# A nanobody on the helices of a TetR/AcrR regulator

The target was a TetR/AcrR family transcriptional regulator from Actinomycetota: MPQWTKRPVEDLTPRQRAAYEQRVEAIAVAAEQLMRERGAGVTMADVAQAAGIGMSSVYRTFASKDELLAELARRRVGRWAEIWREAQQREDPRAALVDAIWAFVGMDRGEQELADAVRAWVLANRDDFLEVARLGETVVERARDAGLRSDVNHDDVIRASELMAALHRSGAPDAWRRVLTIYVDGLFTPGAEPLPNVE

The starting binder was a nanobody, numbered here sequentially along its chain: QVKLQESGGGLVQPGGSLRLSCASSVPISLFNYVGWYRQAPGKQRELVAGIRTDGQKDYADSVKGRFTISRDDAKNTVFLQMNSLTTEDTAVYYCNAEYSFLGLRIDYWGQGTQVTVSS

The predicted pose of the binder on its target:
Amino acid sequence: MPQWTKRPVEDLTPRQRAAYEQRVEAIAVAAEQLMRERGAGVTMADVAQAAGIGMSSVYRTFASKDELLAELARRRVGRWAEIWREAQQREDPRAALVDAIWAFVGMDRGEQELADAVRAWVLANRDDFLEVARLGETVVERARDAGLRSDVNHDDVIRASELMAALHRSGAPDAWRRVLTIYVDGLFTPGAEPLPNVE
Amino acid sequence: QVKLQESGGGLVQPGGSLRLSCASSVPISLFNYVGWYRQAPGKQRELVAGIRTDGQKDYADSVKGRFTISRDDAKNTVFLQMNSLTTEDTAVYYCNAEYSFLGLRIDYWGQGTQVTVSS
């Protein structure tokens, strides 16, 4: 099972596992909401208050902020996989890719701590993450038959979220839709010069 | 679970030829760049040849005109054709596949295959 879909709870009874998973979910949802609203600076105390859970219970679930961030990273990678699976079900290959791009951008609000945690999670779970990349490549390959530039890969598609997050942080949140539209149109530009390589 | 398996190395006379293969357990189209590196005893590992997703190729100056890199996506394999070999080409040759995500560079390495050029 890919790491973004499975957790190691082998020592727990079914009842204990259900309670643990409910606690993880409550804490993660609260943390995600706070980070979306504030970006950085969310503390374990803030999360406990937002989740309505005592600090001792939060720390029994996540021994540190780093452990909480790792769980949030796992959840974000899981949502990427779901976005790609949903895109695979779309009839129109261009619309499928475009909708995936908008969904990726919609998730990211420039949470630097979470971005760092995602990078750490990817490094620790390289093979599992490559399955997410394979899902994306399926969508990208279909789009190539519908006019997507042959030199665009799934990383180029996801990179739009980093660009839009930077624009959001700069205080120009409405401009990101304009820039994203131009970016998407560029992905489907016929006869364009080959893309430069990045080192 | 990603595995790169090199093959085709061995002992060859100066002026001879060898063809190295790097077979991937996953589609090579996922990688931004697949390259052959080599390391001679007492030297640093160096890029010999690389191939990008778009088919653009790079060669070290020391092998340009003698070596050819190619890929066969249907076989998930990258090849290095080595002609006009000299003793300076003696090294362990490694396959490297690079995958990029959100500014991270993630490398996968094969175990290496020995190429020995001697008279």

The site lay mostly on helices, where the target's nonpolar W80, V122, L123, F129, L130 and I158 mingled with charged residues such as R119, R126, D155 and E162. The binder met it chiefly through Y99, F101, L102, L104 and I106 of its CDR3 loop, with CDR1, CDR2 and the N-terminus alongside. Every structure and binding outcome described here was computed, and none was measured.

## CDR3 against the helices

The S29G, G103R, I106R mutant was predicted to bind far less avidly than the starting design. The binder's I106 had rested against the target's R126, while S29 and G103 only grazed the surface. The mutant had no reliable pose. Placing one arginine beside another may have caused repulsion, though the three mutations could not be separated.

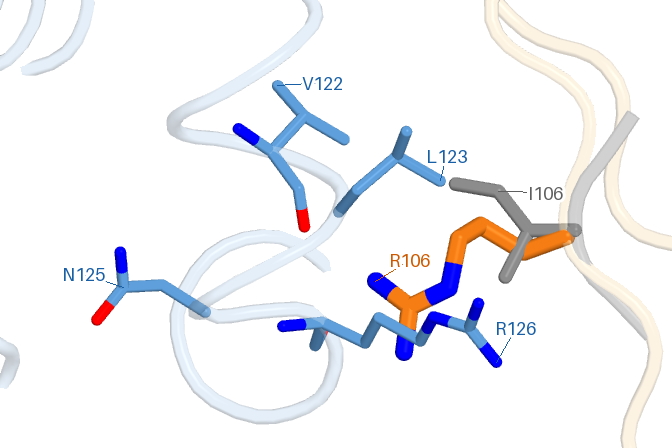
I106R, with the mutant laid onto the earlier pose near target V122, L123 and R126, shows the old side chain in gray, the new in orange and target residues in blue. Each close-up shows one of several predicted models, with close polar atoms joined by dashes; some don't hold up in repeat predictions, and the text doesn't count them.

When it came to L102->I, predicted binding got worse. Leucine had touched the target's W80, I158 and E162, and its backbone had hydrogen-bonded to R119. Isoleucine gave no dependable pose. It is just as nonpolar but branches closer to the backbone, so shape was the likelier problem.

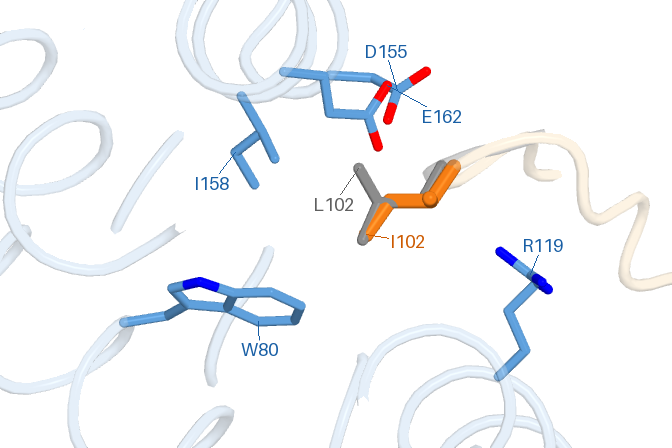
L102I is shown with target W80, R119, I158 and E162.

Together, F101->W, L104->G and R105->Y in the binder were expected to lower affinity sharply. F101 had nestled among the target's W80, V122, F129 and I158, and L104 had covered R119, V122 and L123; R105 had no steady partner. No convincing complex emerged. Glycine removed a whole contacting side chain, a plausible cost, leaving the effect of tryptophan unknown.

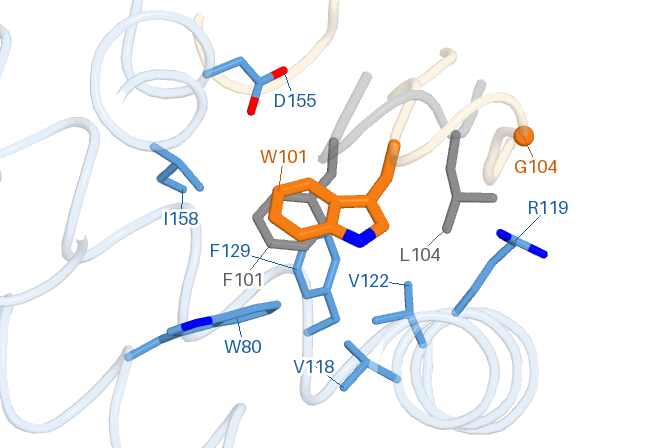
F101W and L104G are shown with target W80, R119, V122 and F129.

Y99->G, G103->R and Y108->G seemed to diminish predicted affinity greatly. The binder's Y99 had spread over the target's F129, L130 and A133 and hydrogen-bonded to H154, whereas G103 and Y108 made only glancing contact. The mutant could not be placed with confidence, perhaps because two rings had given way to flexible glycines.

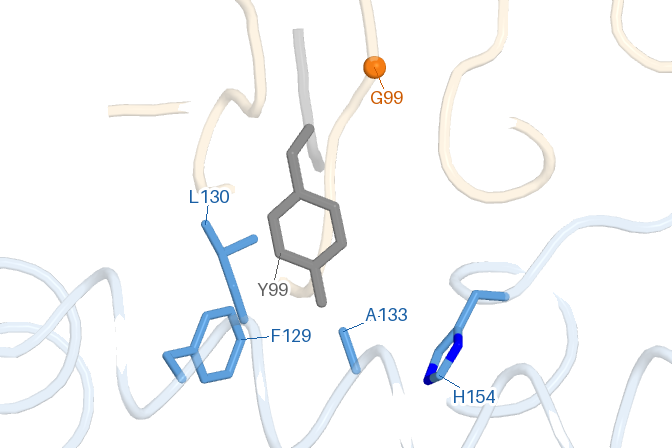
Y99G is shown with target F129, L130, A133 and H154.

I106->G was worth a look, because it severely impaired predicted binding on its own. Isoleucine had leaned on the target's R126, and without it the pose became uncertain. Arginine has a nonpolar stem beneath its charged tip, and covering that stem, or bracing the loop, probably required a side chain here.

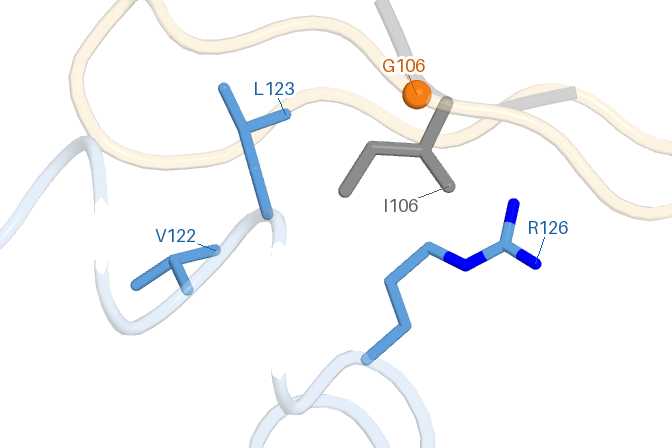
I106G is shown with target V122, L123 and R126.

Against the best design so far, still the original, S29->E, S100->T and I106->T gave much weaker predicted binding. The two serines had only brushed the target, S29 at E137 and E141 and S100 at D155. No trustworthy pose remained. Glutamate would have brought like charges together, and threonine offered the target's R126 less nonpolar surface than isoleucine; either could have hurt.

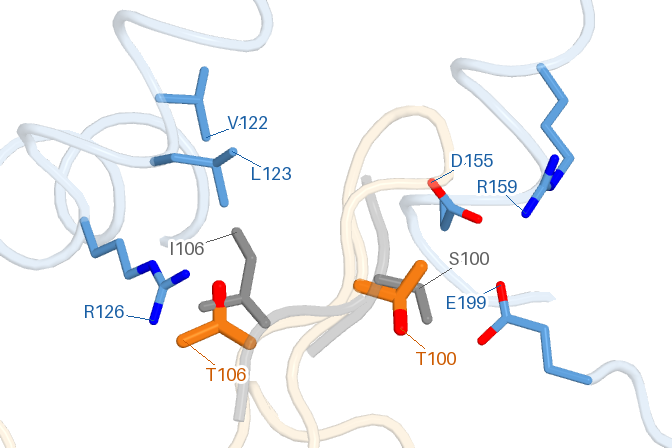
I106T and S100T are shown with target L123, R126, D155 and E199.

The P27->A, Y99->D, Y108->F mutant was predicted to bind far less avidly than the original, and its placement was unresolved. The binder's P27 and Y108 had been peripheral. Aspartate, however, put a small charged group where a ring had covered the target's F129, L130 and A133, making Y99 the main suspect.

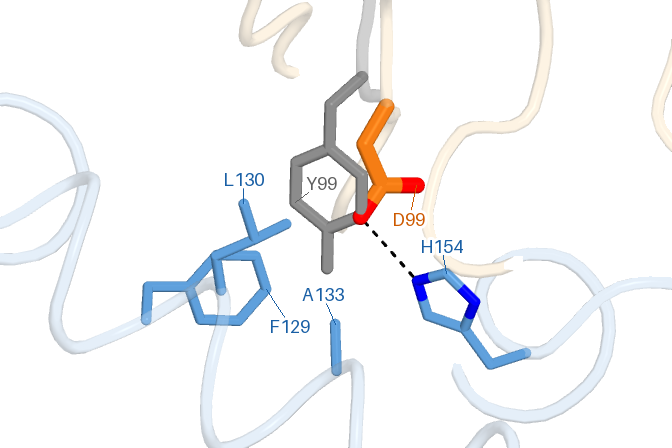
Y99D is shown with target F129, L130, A133 and H154.

## The charged rim and the adjoining pocket

With S29->K, L102->D and D107->E, predicted binding got better, and this mutant became the best design so far. D102 gave up leucine's nonpolar contacts and sat near the target's like-charged E162, but kept the backbone hydrogen bond to R119. K29 still only skimmed the target's E137 and E141, as E107 did R126. Elsewhere, the binder's F31 gained contact with target L130, and Y108 replaced V2 in hydrogen bonding to target D127. Charge complementarity at 29 and 102 may have helped, although no mutation could be credited alone.

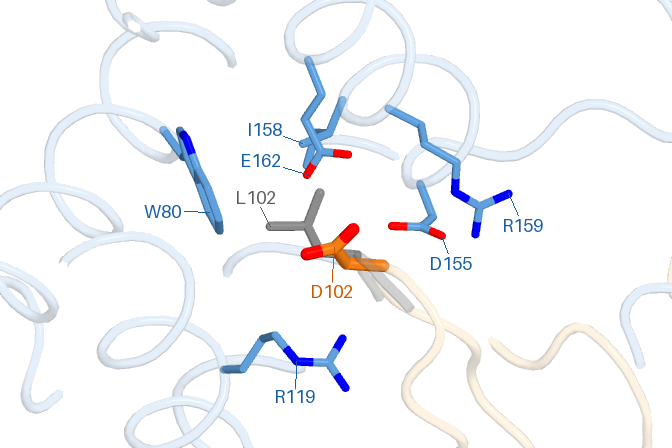
L102D is shown with target W80, R119, I158 and E162.

F101->Y and L104->K in the binder were expected to lower affinity steeply. F101 had occupied a pocket lined by the target's W80, V118, V122 and F129, with L104 against R119, V122 and L123. Both mutations added polarity at largely nonpolar contacts, which might explain why no credible pose was found.

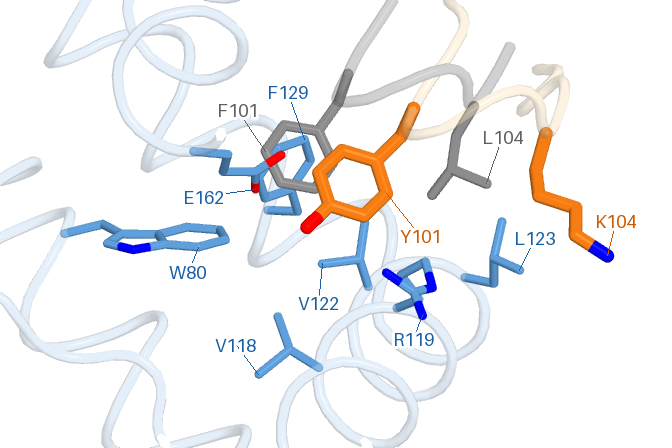
F101Y and L104K are shown with target W80, R119, V122, L123 and F129.

N32->H seemed to enhance predicted affinity and was carried forward. Asparagine had grazed the target's N153, and histidine had no steady partner, so local contacts did not explain the gain. The effect may have been indirect: the binder's R52 and Q56 engaged target N197, and V2 recovered its backbone hydrogen bond to target D127.

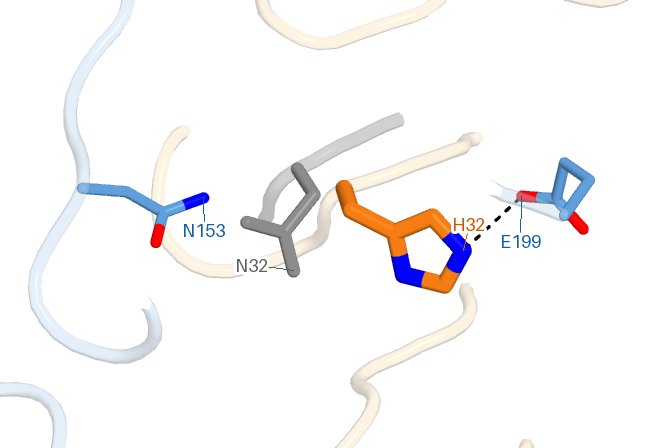
N32H is shown with target N153 and E199.

The F31->L, Y33->Q, D102->W mutant merited a look, because it greatly impaired predicted binding. Tryptophan reached the target's W80 and E162 but forfeited the salt bridge that D102 had by then formed with R119. L31 retained little of phenylalanine's contact with target L130, and position 33 had no steady contact in either form. Added bulk apparently did not make up for these losses.

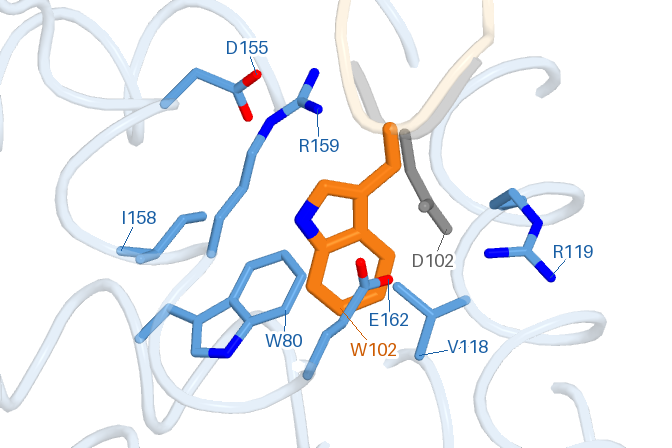
D102W is shown with target W80, R119, I158 and E162.

## The surface around target V122 and R126

Against the best design so far, Q56->R, S100->W and I106->L gave stronger predicted binding, and all three were kept. Where isoleucine had engaged only the target's R126, leucine also reached V122 and F129, and the binder's Y108 gained a hydrogen bond to the backbone of that arginine. R56 lost glutamine's hydrogen bond to target N197, and W100 made only light contacts. The broader fit of leucine was a plausible, though unisolated, cause.

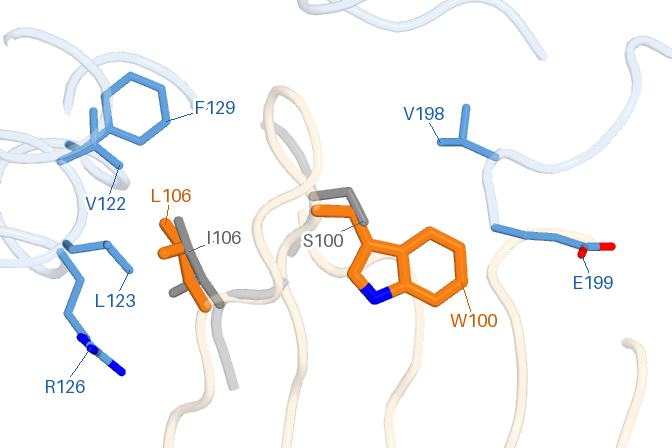
I106L and S100W are shown with target V122, R126, F129, V198 and E199.

The F101->Y, L104->V, L106->F mutant was predicted to bind less avidly than the best design so far. Y101 lost the target's W80, V104 kept only L123, and F106 traded F129 for L123. The binder's E107 and Y108 also lost their hydrogen bonds to target R126, suggesting that the loop sat less snugly.

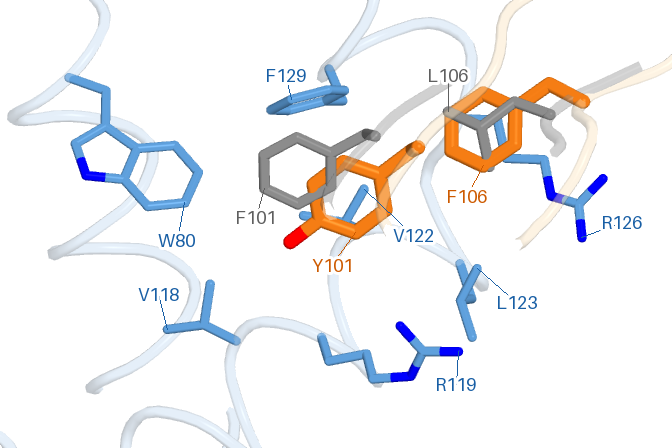
F101Y and L106F are shown with target W80, V122, L123, R126 and F129.

When it came to L104->K, R105->V and Y108->W, predicted binding stayed about where it was, and none was kept. Lysine lost the target's V122 but still lay along R119 and L123, presumably using its hydrocarbon stem. V105 just reached target L123. W108 preserved tyrosine's packing and hydrogen-bonded to target D127 instead of R126. This tolerance of K104 cast suspicion on Y101 in the earlier pairing, although the surrounding residues differed.

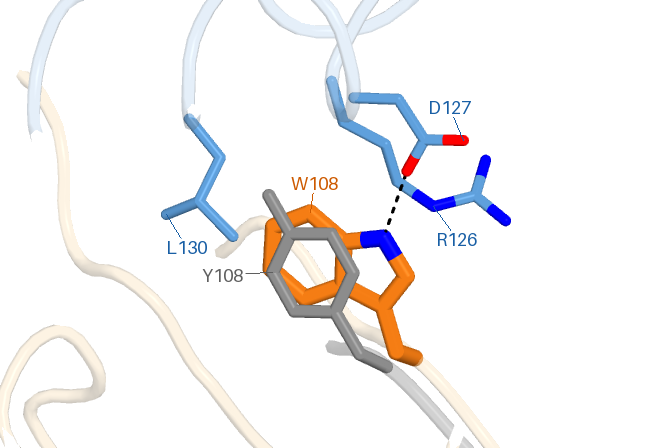
Y108W is shown with target R126, D127 and L130.

R56->H, L104->I and L106->Y in the binder were expected to lower affinity substantially, and no clear pose resulted. R56 had scarcely met the target's N197, but the two leucines had together covered R119, V122, L123, R126 and F129. A differently branched chain and a bulky polar ring may have fitted that surface poorly.

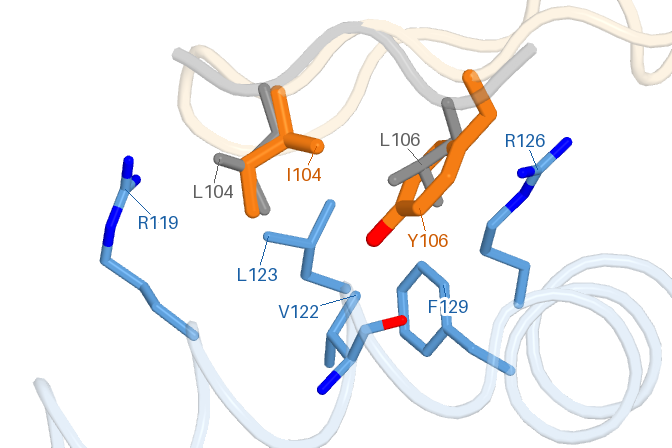
L106Y and L104I are shown with target R119, V122, L123, R126 and F129.

## CDR2 and the pocket at target W80

T53->K and F101->W seemed to enhance predicted affinity, and both were retained. Threonine had lacked a partner, whereas K53 formed a salt bridge with the target's D155. W101 kept phenylalanine's contacts with target W80, V122 and F129 and added V118 and R119. The binder's K29 also paired with target E137, and H32 met target D155. Either mutation could have driven the gain, but tryptophan evidently fitted, so its earlier failure probably reflected the accompanying mutations or the different background.

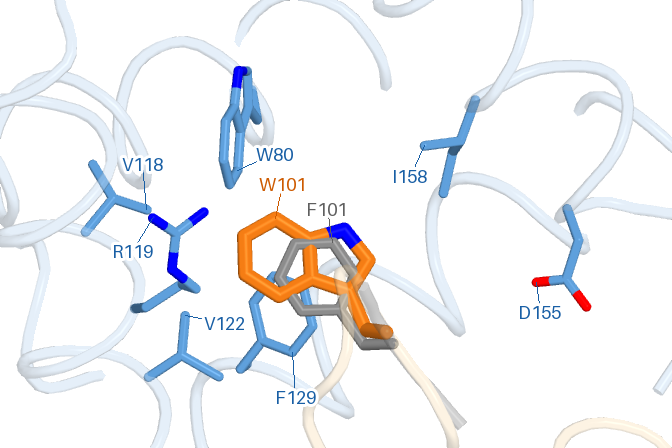
F101W is shown with target W80, V118, R119, V122 and F129.

K57->A was worth a look, because it left predicted binding essentially unmoved. Neither lysine nor alanine made steady contact with the target, which suited a neutral outcome. The mutation was not adopted.

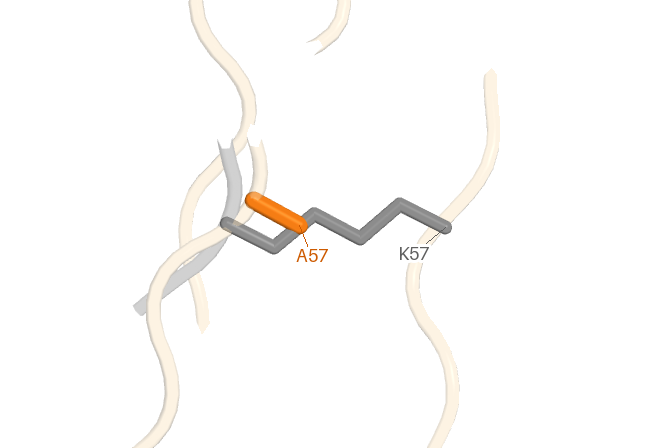
K57A is shown with no target residue close enough to be drawn.

## What the site favored

The best design overall combined S29->K, N32->H, T53->K, Q56->R, S100->W, F101->W, L102->D, I106->L and D107->E. It had a confidently modelled interface and was predicted to bind far better than the start.

Its sequence was: QVKLQESGGGLVQPGGSLRLSCASSVPIKLFHYVGWYRQAPGKQRELVAGIRKDGRKDYADSVKGRFTISRDDAKNTVFLQMNSLTTEDTAVYYCNAEYWWDGLRLEYWGQGTQVTVSS

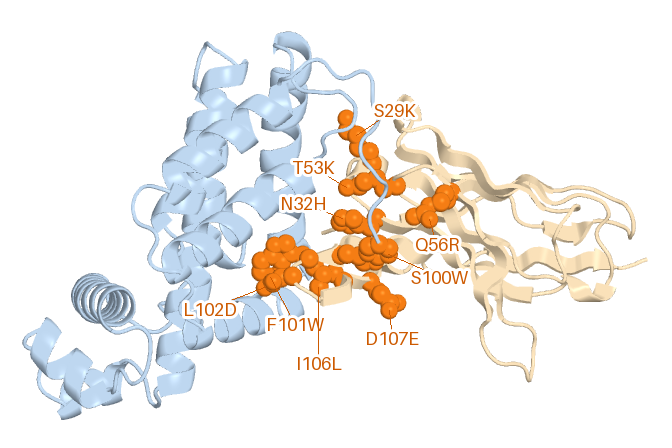
The final complex shows the target in pale blue, the binder in pale orange and side chains that differ from the start as orange spheres.

The predictions favored a nonpolar CDR3 core. In the binder, this meant tyrosine at 99 over the target's F129, L130 and A133, tryptophan or phenylalanine at 101 beside the target's W80, and leucines at 104 and 106 across the target's V122, L123 and R126. An aromatic residue at 108 completed the patch, and position 104 accepted lysine in one setting.

Around that core, they favored complementary charges, though these were never introduced singly. The binder's K29 paired with target E137 and E141, K53 with target D155, R52 and R56 with target E199, and D102 with target R119. Histidine at 32 improved predicted binding by itself and ultimately hydrogen-bonded to target D155.

The clearest things to avoid were glycine at 106 and isoleucine at 102, each unfavorable alone. On the weaker evidence of combined mutations, the predictions also disfavored removing the ring at 99, tyrosine at 101, tryptophan at 102, glycine or beta-branched residues at 104, and polar or aromatic residues at 106.